The site in question on tRNA-specific adenosine deaminase from Verrucomicrobiota mixes exposed hydrocarbon with acidic and basic side chains, spread over strands, helices and loops. A nanobody (VHH) must cover the greasy parts without stripping water from charges it cannot satisfy. All structures and binding effects described here come from computation, not measurement.

Target sequence: MQTTRKPAPECPFEKRFPSQLLRDDTFFMTLAYNQAIDAWRRGEVPVGAVIEREGEIVALAHNTVENSRDPTAHAELLAITQAARALGDWRLEGCTLYVTKEPCPMCSGAVLMSRLKRVCYAVRDPKMGCLGGASDLNAIPTINHHLEISAGEIMEEDCRVLLQTFFRLKR

Starting nanobody: EVQLVESGGGLVQAGESLRLSCAASGSTFEFVNMGWYRQPPGKQREGVAAIVVQGVILYAESVKGRFAISKANAKNTVYLQMNSLRPEDTAVYYCKVYVRPDSYWGQGTQVTVSS

Structure prediction before any mutation:
């Protein structure tokens, strides 16, 4: 009959309420961090993403690979789709993506194709990251669009502990 | 062009409630973001509450649990229910909406909370 599945561990971290005085990098990365907590609470790898343009939030997304049964349902890809719909344009010019972990090869390519101005990621991924970790798709000299990249400057420790704790407890 | 008309401000005593309204006029809109900001006397303007993409609601820590933002899409109106008001909530309250590609601000409405 039905085998017992190991339940998802409860998330030991709480969402944060960033200051409303300025919508700076910390404000948006905090929202991405909160999205990562939502991912954890839904049994997903805790990666969250936010896209903004000129201070307006145009995407809030988190990883949903398991729940969508879709290997491409990464926070970044879902956020790009949301932002395009919100802006009415596939070109995300002037937008910044905030994501709690360095984009994988798929998402790094999607970010470049979307014409995003800037990507800010918290945790480097030396195994799968393709915006500076394992490789850097943004450094290809012949591509027609290049990103501004901010790596590991905002909430790196918080996002790293979140990811590491998830995988430790899931064992 | 979108015009925003705020209403519901006034003078109240601490502990009382007010409900602010912000009605958008003009063409049919799909609001991407909508929110309330306030500028206390002699201070910088600060965000209070917002409804953003995916229906996500954001609150400033100082108002969480006391204020509630909501919207009526059929009326192009956003509301701010302000309960348990304190003297430090005294400010000019502004509504802001983002209706691509532009943001629009209301004229502001004064809320004064006396001891």
């Amino acid at each position: 009959m039905q085998t017992t599945r190991k339940p998802a561990p409860e998330c030991p971290f709480e969402k944060r309420f960033p200051s409303q005085l300025l919508r700076d990098d910390t404000f948006f990365m905090t929202l991405a961090y909160n999205q990562a907590i939502d991912a954890w609470r839904r049994g997903e790898v805790p990666v969250g993403a936010v896209i903004e343009r000129e201070g307006e939030i145009v995407a809030l997304a988190h990883n949903t690979v398991e729940n969508s049964r879709d290997p491409t349902a990464h926070a970044e890809l879902l956020a790009i789709t949301q932002a395009a719909r919100a802006l009415g344009d596939w070109r995300l010019e002037g937008c910044t993506l905030y994501v709690t972990k360095e984009p994988c090869p798929m998402c790094s390519g999607a970010v470049l194709m979307s014409r995003l101005k800037r990507v800010c990621y918290a945790v480097r991924d030396p195994k799968m990251g393709c915006l500076g970790g394992a490789s850097d798709l943004n450094a290809i000299p012949t591509i027609n669009h290049h990103l501004e990249i901010s790596a590991g400057e905002i909430m790196e420790e918080d996002c790293r502990v979140l990811l590491q704790t998830f995988f430790r407890l899931k064992r | 062009e979108v015009q925003l008309v705020e209403s519901g401000g006034g003078l109240v005593q601490a502990g009382e409630s007010l409900r602010l309204s912000c009605a958008a006029s003009g063409s049919t809109f799909e609001f991407v973001n909508m929110g309330w900001y306030r500028q206390p006397p002699g201070k910088q303007r600060e965000g209070v509450a917002a409804i953003v993409v995916q229906g996500v609601i954001l609150y400033a820590e100082s108002v969480k649990g006391r204020f509630a933002i909501s919207k009526a899409n059929a009326k192009n109106t956003v509301y701010l229910q302000m309960n348990s008001l304190r003297p430090e909530d005294t400010a000019v309250y502004y509504c802001k909406v983002y209706v691509r590609p532009d943001s629009y601000w209301g004229q502001g409405t004064q809320v004064t909370v006396s001891s």

Numbering is sequential along each chain, not by an antibody scheme. The starting nanobody is the first incumbent, the design a mutant has to beat.

## Positions 30 and 101

In silico, changing glutamate 30 to glycine and proline 101 to arginine should greatly raise affinity. Position 30, in CDR1, makes no lasting contact either way. In CDR3, Pro101 made none, but Arg101 forms a salt bridge with the target's Asp89 and hydrogen bonds involving its Arg53 and Arg91 backbone, while leaning on its Leu87. These probably outweigh the like charge of the target's Arg53, although neither substitution is tested alone. Both enter the incumbent.

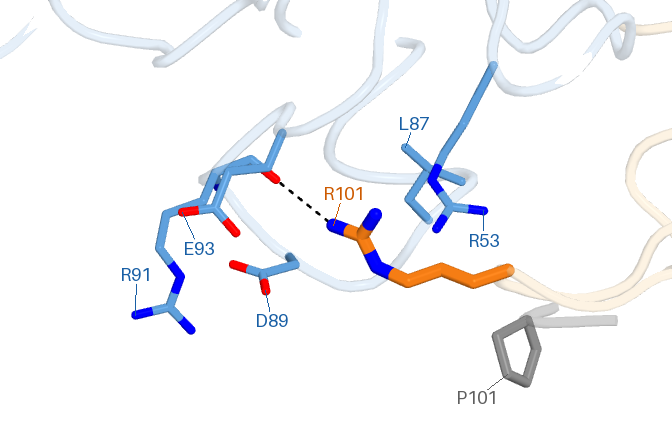
Proline 101 to arginine near the target's Arg53, Leu87, Asp89 and Arg91, with the old side chain gray, the new one orange and target residues blue. In every panel, a dashed line is a polar contact in that particular model; the discussion ignores those that don't recur across predictions.

## Positions 32 and 100

Changing valine 32 to glutamine and arginine 100 to tyrosine appears to impair binding severely. In CDR1, Val32 rests against the target's Val58 and Ala86, which polar glutamine abandons. In CDR3, Tyr100 adds the target's Leu87 to an existing contact with its Gly88, apparently too little compensation. The incumbent stays.

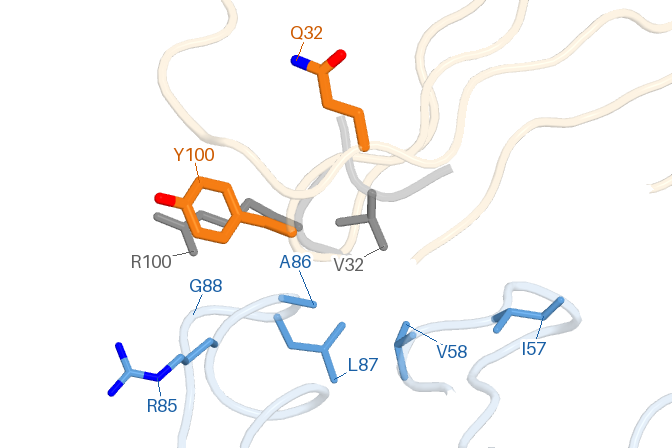
Valine 32 to glutamine and arginine 100 to tyrosine, with the target's Val58, Ala86, Leu87 and Gly88.

## Positions 98 and 101

When tyrosine 98 to tryptophan and arginine 101 to leucine are introduced in CDR3, the predicted complex is much weaker. No reliable binding geometry emerges. Tryptophan lacks the hydroxyl suited to Tyr98's hydrogen bond with the target's Arg53, and leucine cannot pair with the target's Asp89. Either loss could matter, and both substitutions are dropped.

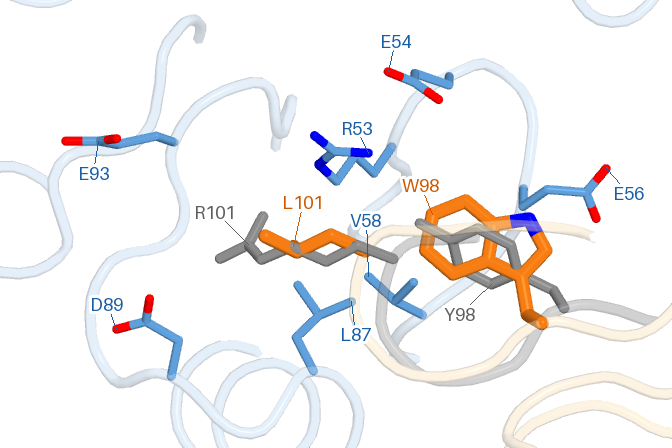
Tyrosine 98 to tryptophan and arginine 101 to leucine, with the target's Arg53, Glu56 and Asp89.

## Position 56

In silico, valine 56 to leucine in CDR2 should raise affinity. Both side chains touch the target's Leu60, but the longer leucine may seat the loop better. The binder's Tyr59 and Glu61 gain backbone hydrogen bonds to the target's Gln20 and Ser19, respectively. Leu56 joins the incumbent.

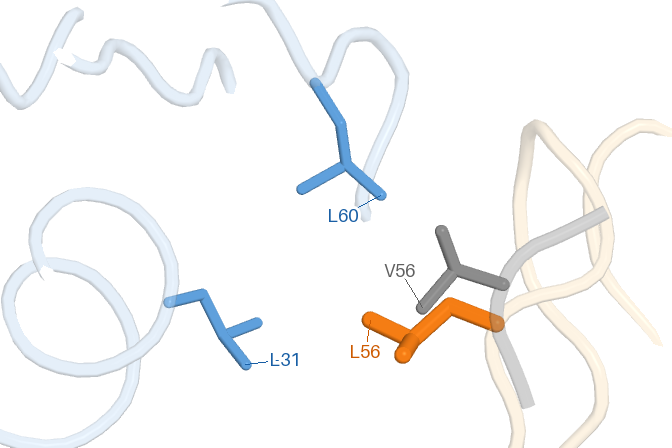
Valine 56 to leucine, with the target's Leu31 and Leu60.

## Positions 33, 96 and 98

Changing asparagine 33 to arginine, lysine 96 to phenylalanine and tyrosine 98 to valine appears to impair binding greatly. In CDR1, Arg33 takes over the salt bridge to the target's Glu56 from CDR3's Lys96, but approaches the target's positive Arg23 and forfeits asparagine's hydrogen bond to the target's Ile57 backbone. Phe96 finds no partner, and Val98 cannot hydrogen bond to the target's Arg53. The blame cannot be divided, and the incumbent stands.

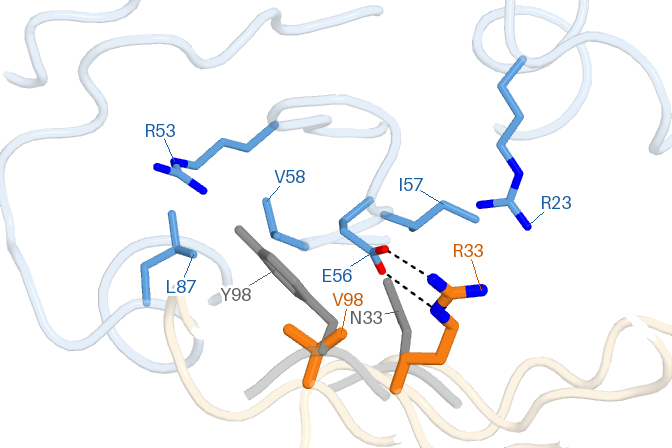
Asparagine 33 to arginine and tyrosine 98 to valine, with the target's Arg23, Arg53, Glu56 and Ile57.

## Positions 53, 54 and 100

With valine 53 to serine, glutamine 54 to asparagine and arginine 100 to lysine, the modelled complex is far weaker. In CDR2, Val53 covers the target's strand from Ile57 to Leu60, and small, polar serine gives this up, the likeliest cost. Asn54 keeps glutamine's hydrogen bonds to the target's Gln82 and Leu60 backbone, while Lys100 only grazes the target. None is kept.

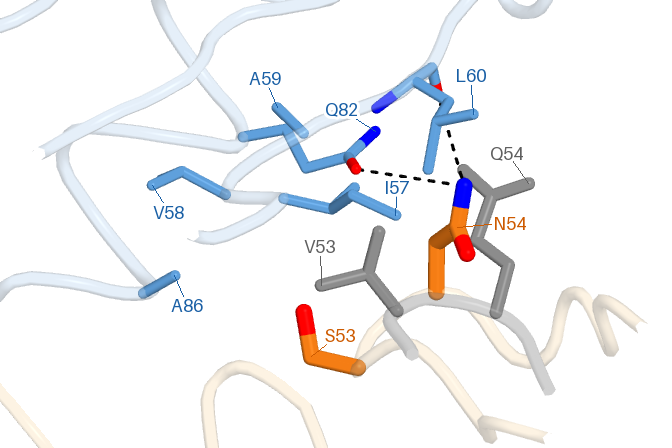
Valine 53 to serine and glutamine 54 to asparagine, with the target's Ile57 to Leu60 and Gln82.

## Positions 56 and 58

In silico, leucine 56 to isoleucine and leucine 58 to valine should sharply lower affinity. These CDR2 positions still touch the target's Leu60 and Phe27, respectively, but the binder's Val32, Val53 and Gln54 all lose interactions. Side chains that branch close to the backbone may shift the loop's fit. Both leucines stay.

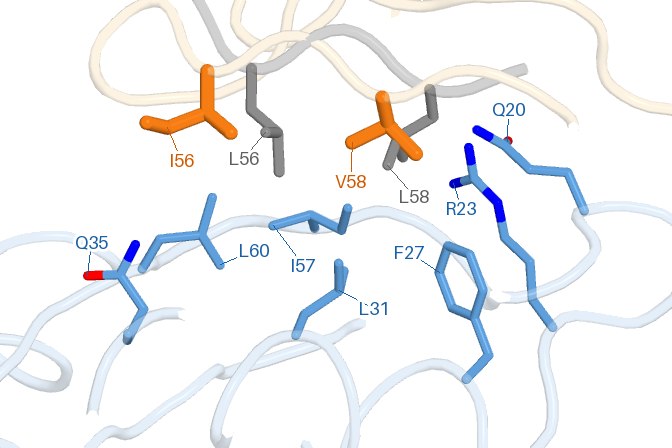
Leucine 56 to isoleucine and leucine 58 to valine, with the target's Phe27 and Leu60.

## Positions 50 and 101

Changing alanine 50 to tyrosine and arginine 101 to glutamate appears to damage binding heavily. The mutant finds no dependable placement. Ala50, in CDR2, just brushes the target's Gln20 and Arg23, where a ring might not fit, and Glu101 would put an acid beside the target's Asp89. The incumbent is unchanged.

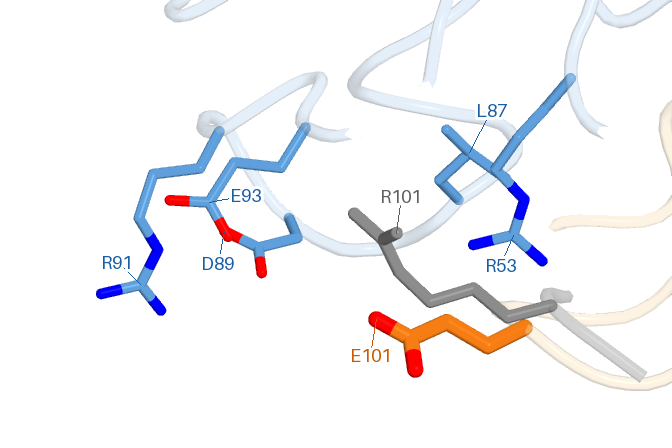
Arginine 101 to glutamate, with the target's Arg53, Asp89 and Arg91.

## Position 32

When valine 32 to threonine is introduced, the predicted complex is weaker. Threonine has nearly valine's shape, with a hydroxyl replacing a methyl, yet it leaves the target's Val58 and Ala86 and only skims its Ile57. This suggests that the patch favors hydrocarbon. Valine is retained.

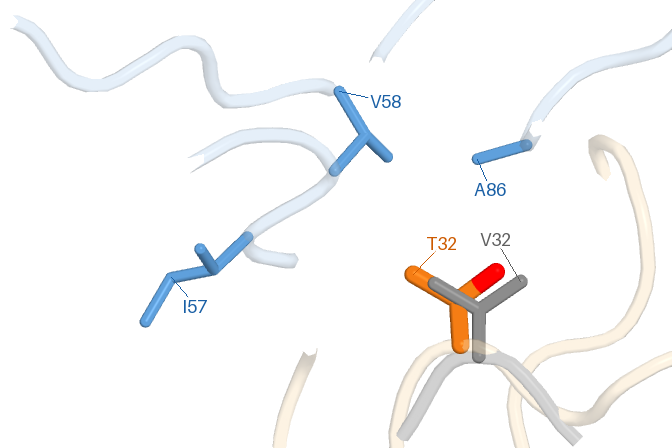
Valine 32 to threonine, with the target's Ile57, Val58 and Ala86.

## Position 53

In silico, valine 53 to proline should lower affinity. Proline covers much of the same strand but misses the target's Ala59, and hydrogen bonds from the binder's Asn33, Tyr59 and Glu61 disappear. Its ring may constrain CDR2 awkwardly. The incumbent holds.

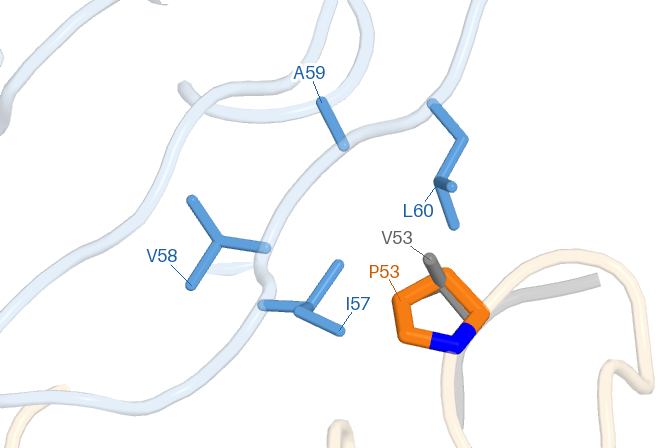
Valine 53 to proline, with the target's Ile57 to Leu60.

## Positions 100 and 103

Changing arginine 100 to threonine and serine 103 to threonine in CDR3 appears to impair binding. Position 100 moves from the target's Gly88 to its Leu87, and position 103 loses a marginal contact with the target's Glu56. The binder's Arg101, Tyr59 and Glu61 lose backbone hydrogen bonds, which may matter more. Neither substitution is kept.

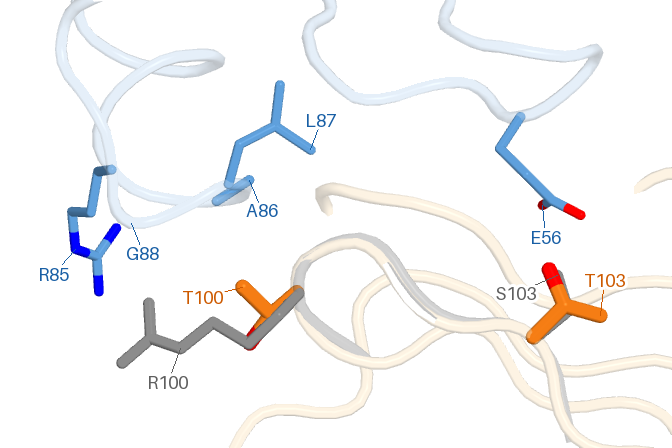
Arginine 100 and serine 103 to threonine, with the target's Glu56, Leu87 and Gly88.

## Positions 32, 98 and 101

With valine 32 to tyrosine, tyrosine 98 to glutamate and arginine 101 to aspartate, the modelled complex is much weaker. Its geometry is too uncertain to read contacts from. The new acids would face the target's Glu56 and Asp89, so repulsion is plausible, as is crowding by the ring at 32. The incumbent remains.

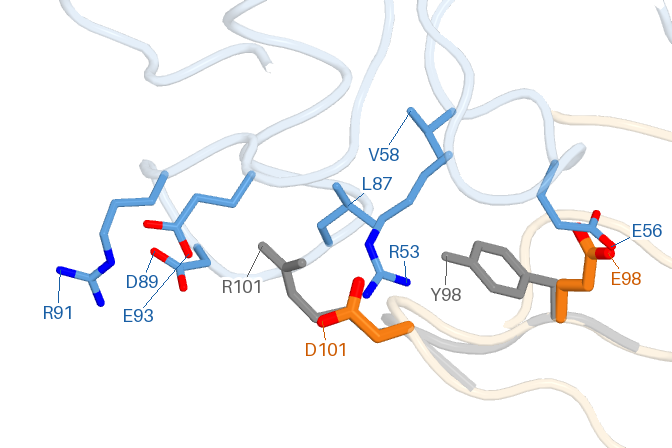
Tyrosine 98 to glutamate and arginine 101 to aspartate, laid onto the earlier design's pose, with the target's Arg53, Glu56 and Asp89.

## Positions 56 and 100

In silico, leucine 56 to isoleucine and arginine 100 to threonine should greatly lower affinity. Ile56 still meets the target's Leu60, and Thr100 again trades the target's Gly88 for its Leu87. The binder's Val53 loses the target's Ile57, as in the earlier Ile56 mutant, hinting that branching at 56 disturbs CDR2. Both are discarded.

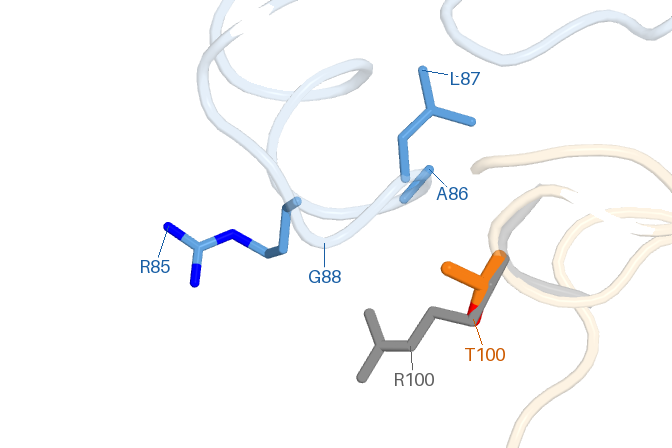
Arginine 100 to threonine, with the target's Leu87 and Gly88.

## Position 98

Tyrosine 98 to arginine appears to impair binding severely. Arginine gains a salt bridge to the target's Glu56, but loses the contact with its Leu87 and replaces the hydrogen bond to its Arg53 with like-charge proximity. Between opposite charges, a neutral polar ring seems the better fit. Tyr98 stays.

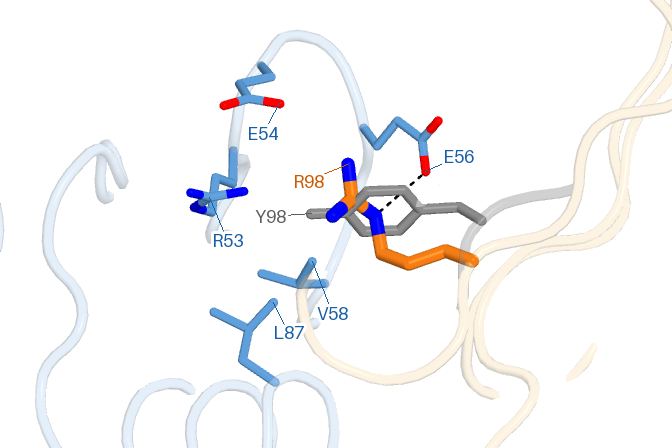
Tyrosine 98 to arginine, with the target's Arg53, Glu56 and Leu87.

## Positions 32, 34 and 96

When valine 32 to isoleucine, methionine 34 to glutamate and lysine 96 to histidine are introduced, the predicted complex is tighter. Ile32 keeps the target's Val58 and Ala86, perhaps filling the space better. Position 34, in CDR1, has no lasting contact before or after, and His96 gives up the salt bridge to the target's Glu56. The contacts do not clearly explain the gain. All three enter the incumbent.

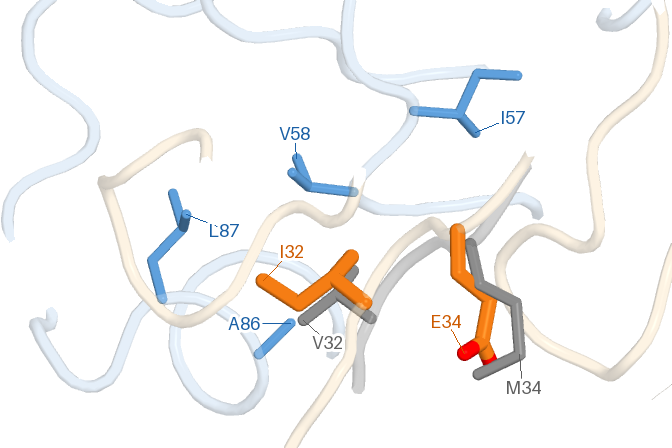
Valine 32 to isoleucine and methionine 34 to glutamate, with the target's Val58 and Ala86.

## Positions 32, 33 and 52

In silico, isoleucine 32 to methionine, asparagine 33 to serine and valine 52 to methionine should sharply lower affinity. The nanobody docks differently. Met32 moves to the target's Arg23 and Glu56, Ser33 to its Gln20, and CDR2's Met52 from its Ile57 to its Phe27 and Leu31. Losing the grip on the target's strand probably outweighs these new contacts. The incumbent stands.

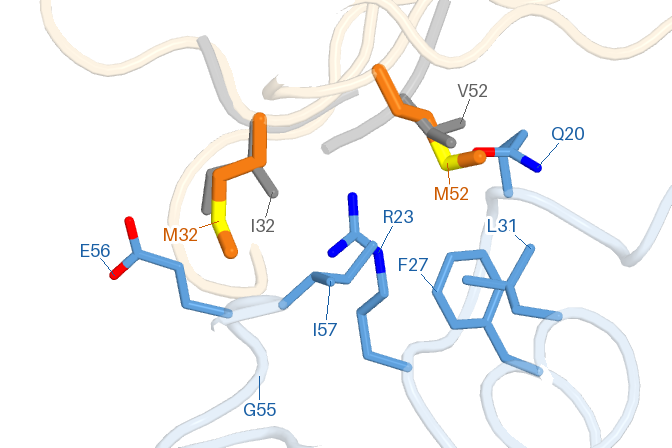
Isoleucine 32 and valine 52 to methionine, with the old binder laid onto the new pose, near the target's Arg23, Phe27, Leu31 and Glu56.

## Position 53

Valine 53 to proline, now in the updated incumbent, appears to impair binding. Again it misses the target's Ala59, and the binder's Tyr59 and Glu61 lose their backbone hydrogen bonds. New contacts from the binder's Tyr98 and Arg100 seem not to compensate. Valine stays.

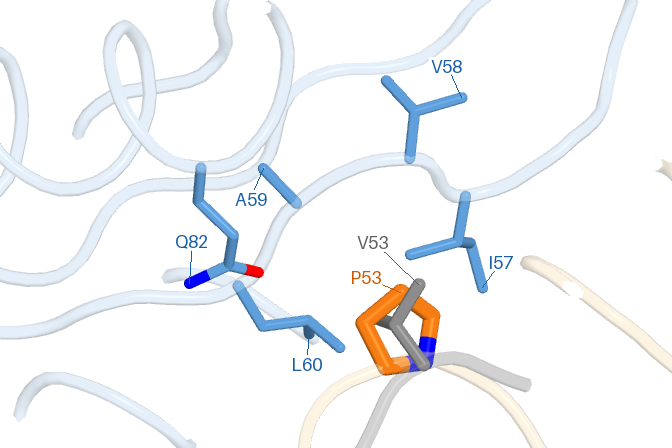
Valine 53 to proline, with the target's Ile57 to Leu60 and Gln82.

## What this target wants

The best design carries Gly30, Ile32, Glu34, Leu56, His96 and Arg101. It is predicted to bind far better than the start, through a confidently modelled interface.

Final nanobody: EVQLVESGGGLVQAGESLRLSCAASGSTFGFINEGWYRQPPGKQREGVAAIVVQGLILYAESVKGRFAISKANAKNTVYLQMNSLRPEDTAVYYCHVYVRRDSYWGQGTQVTVSS

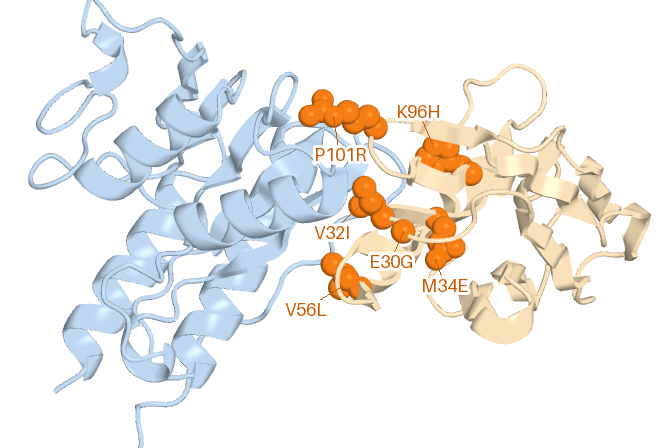
The whole final complex, with the target pale blue, the binder pale orange and side chains that differ from the start as orange spheres.

The predictions favor hydrocarbon along the target's strand from Ile57 to Leu60: isoleucine or valine at binder position 32, valine at 52 and 53, and leucine at 56, with another leucine at 58 against the target's Phe27. Around this core, the binder's Asn33, Gln54, Tyr59 and Glu61 supply hydrogen bonds. CDR3 does best with neutral Tyr98 between the target's Arg53 and Glu56, and with Arg101 reaching the target's Asp89.

The predictions disfavor polar residues at binder position 32, proline at 53 and arginine at 98. On weaker evidence from combined substitutions, they also disfavor serine at 53, isoleucine at 56, replacing Arg100, and acids at 98 or 101.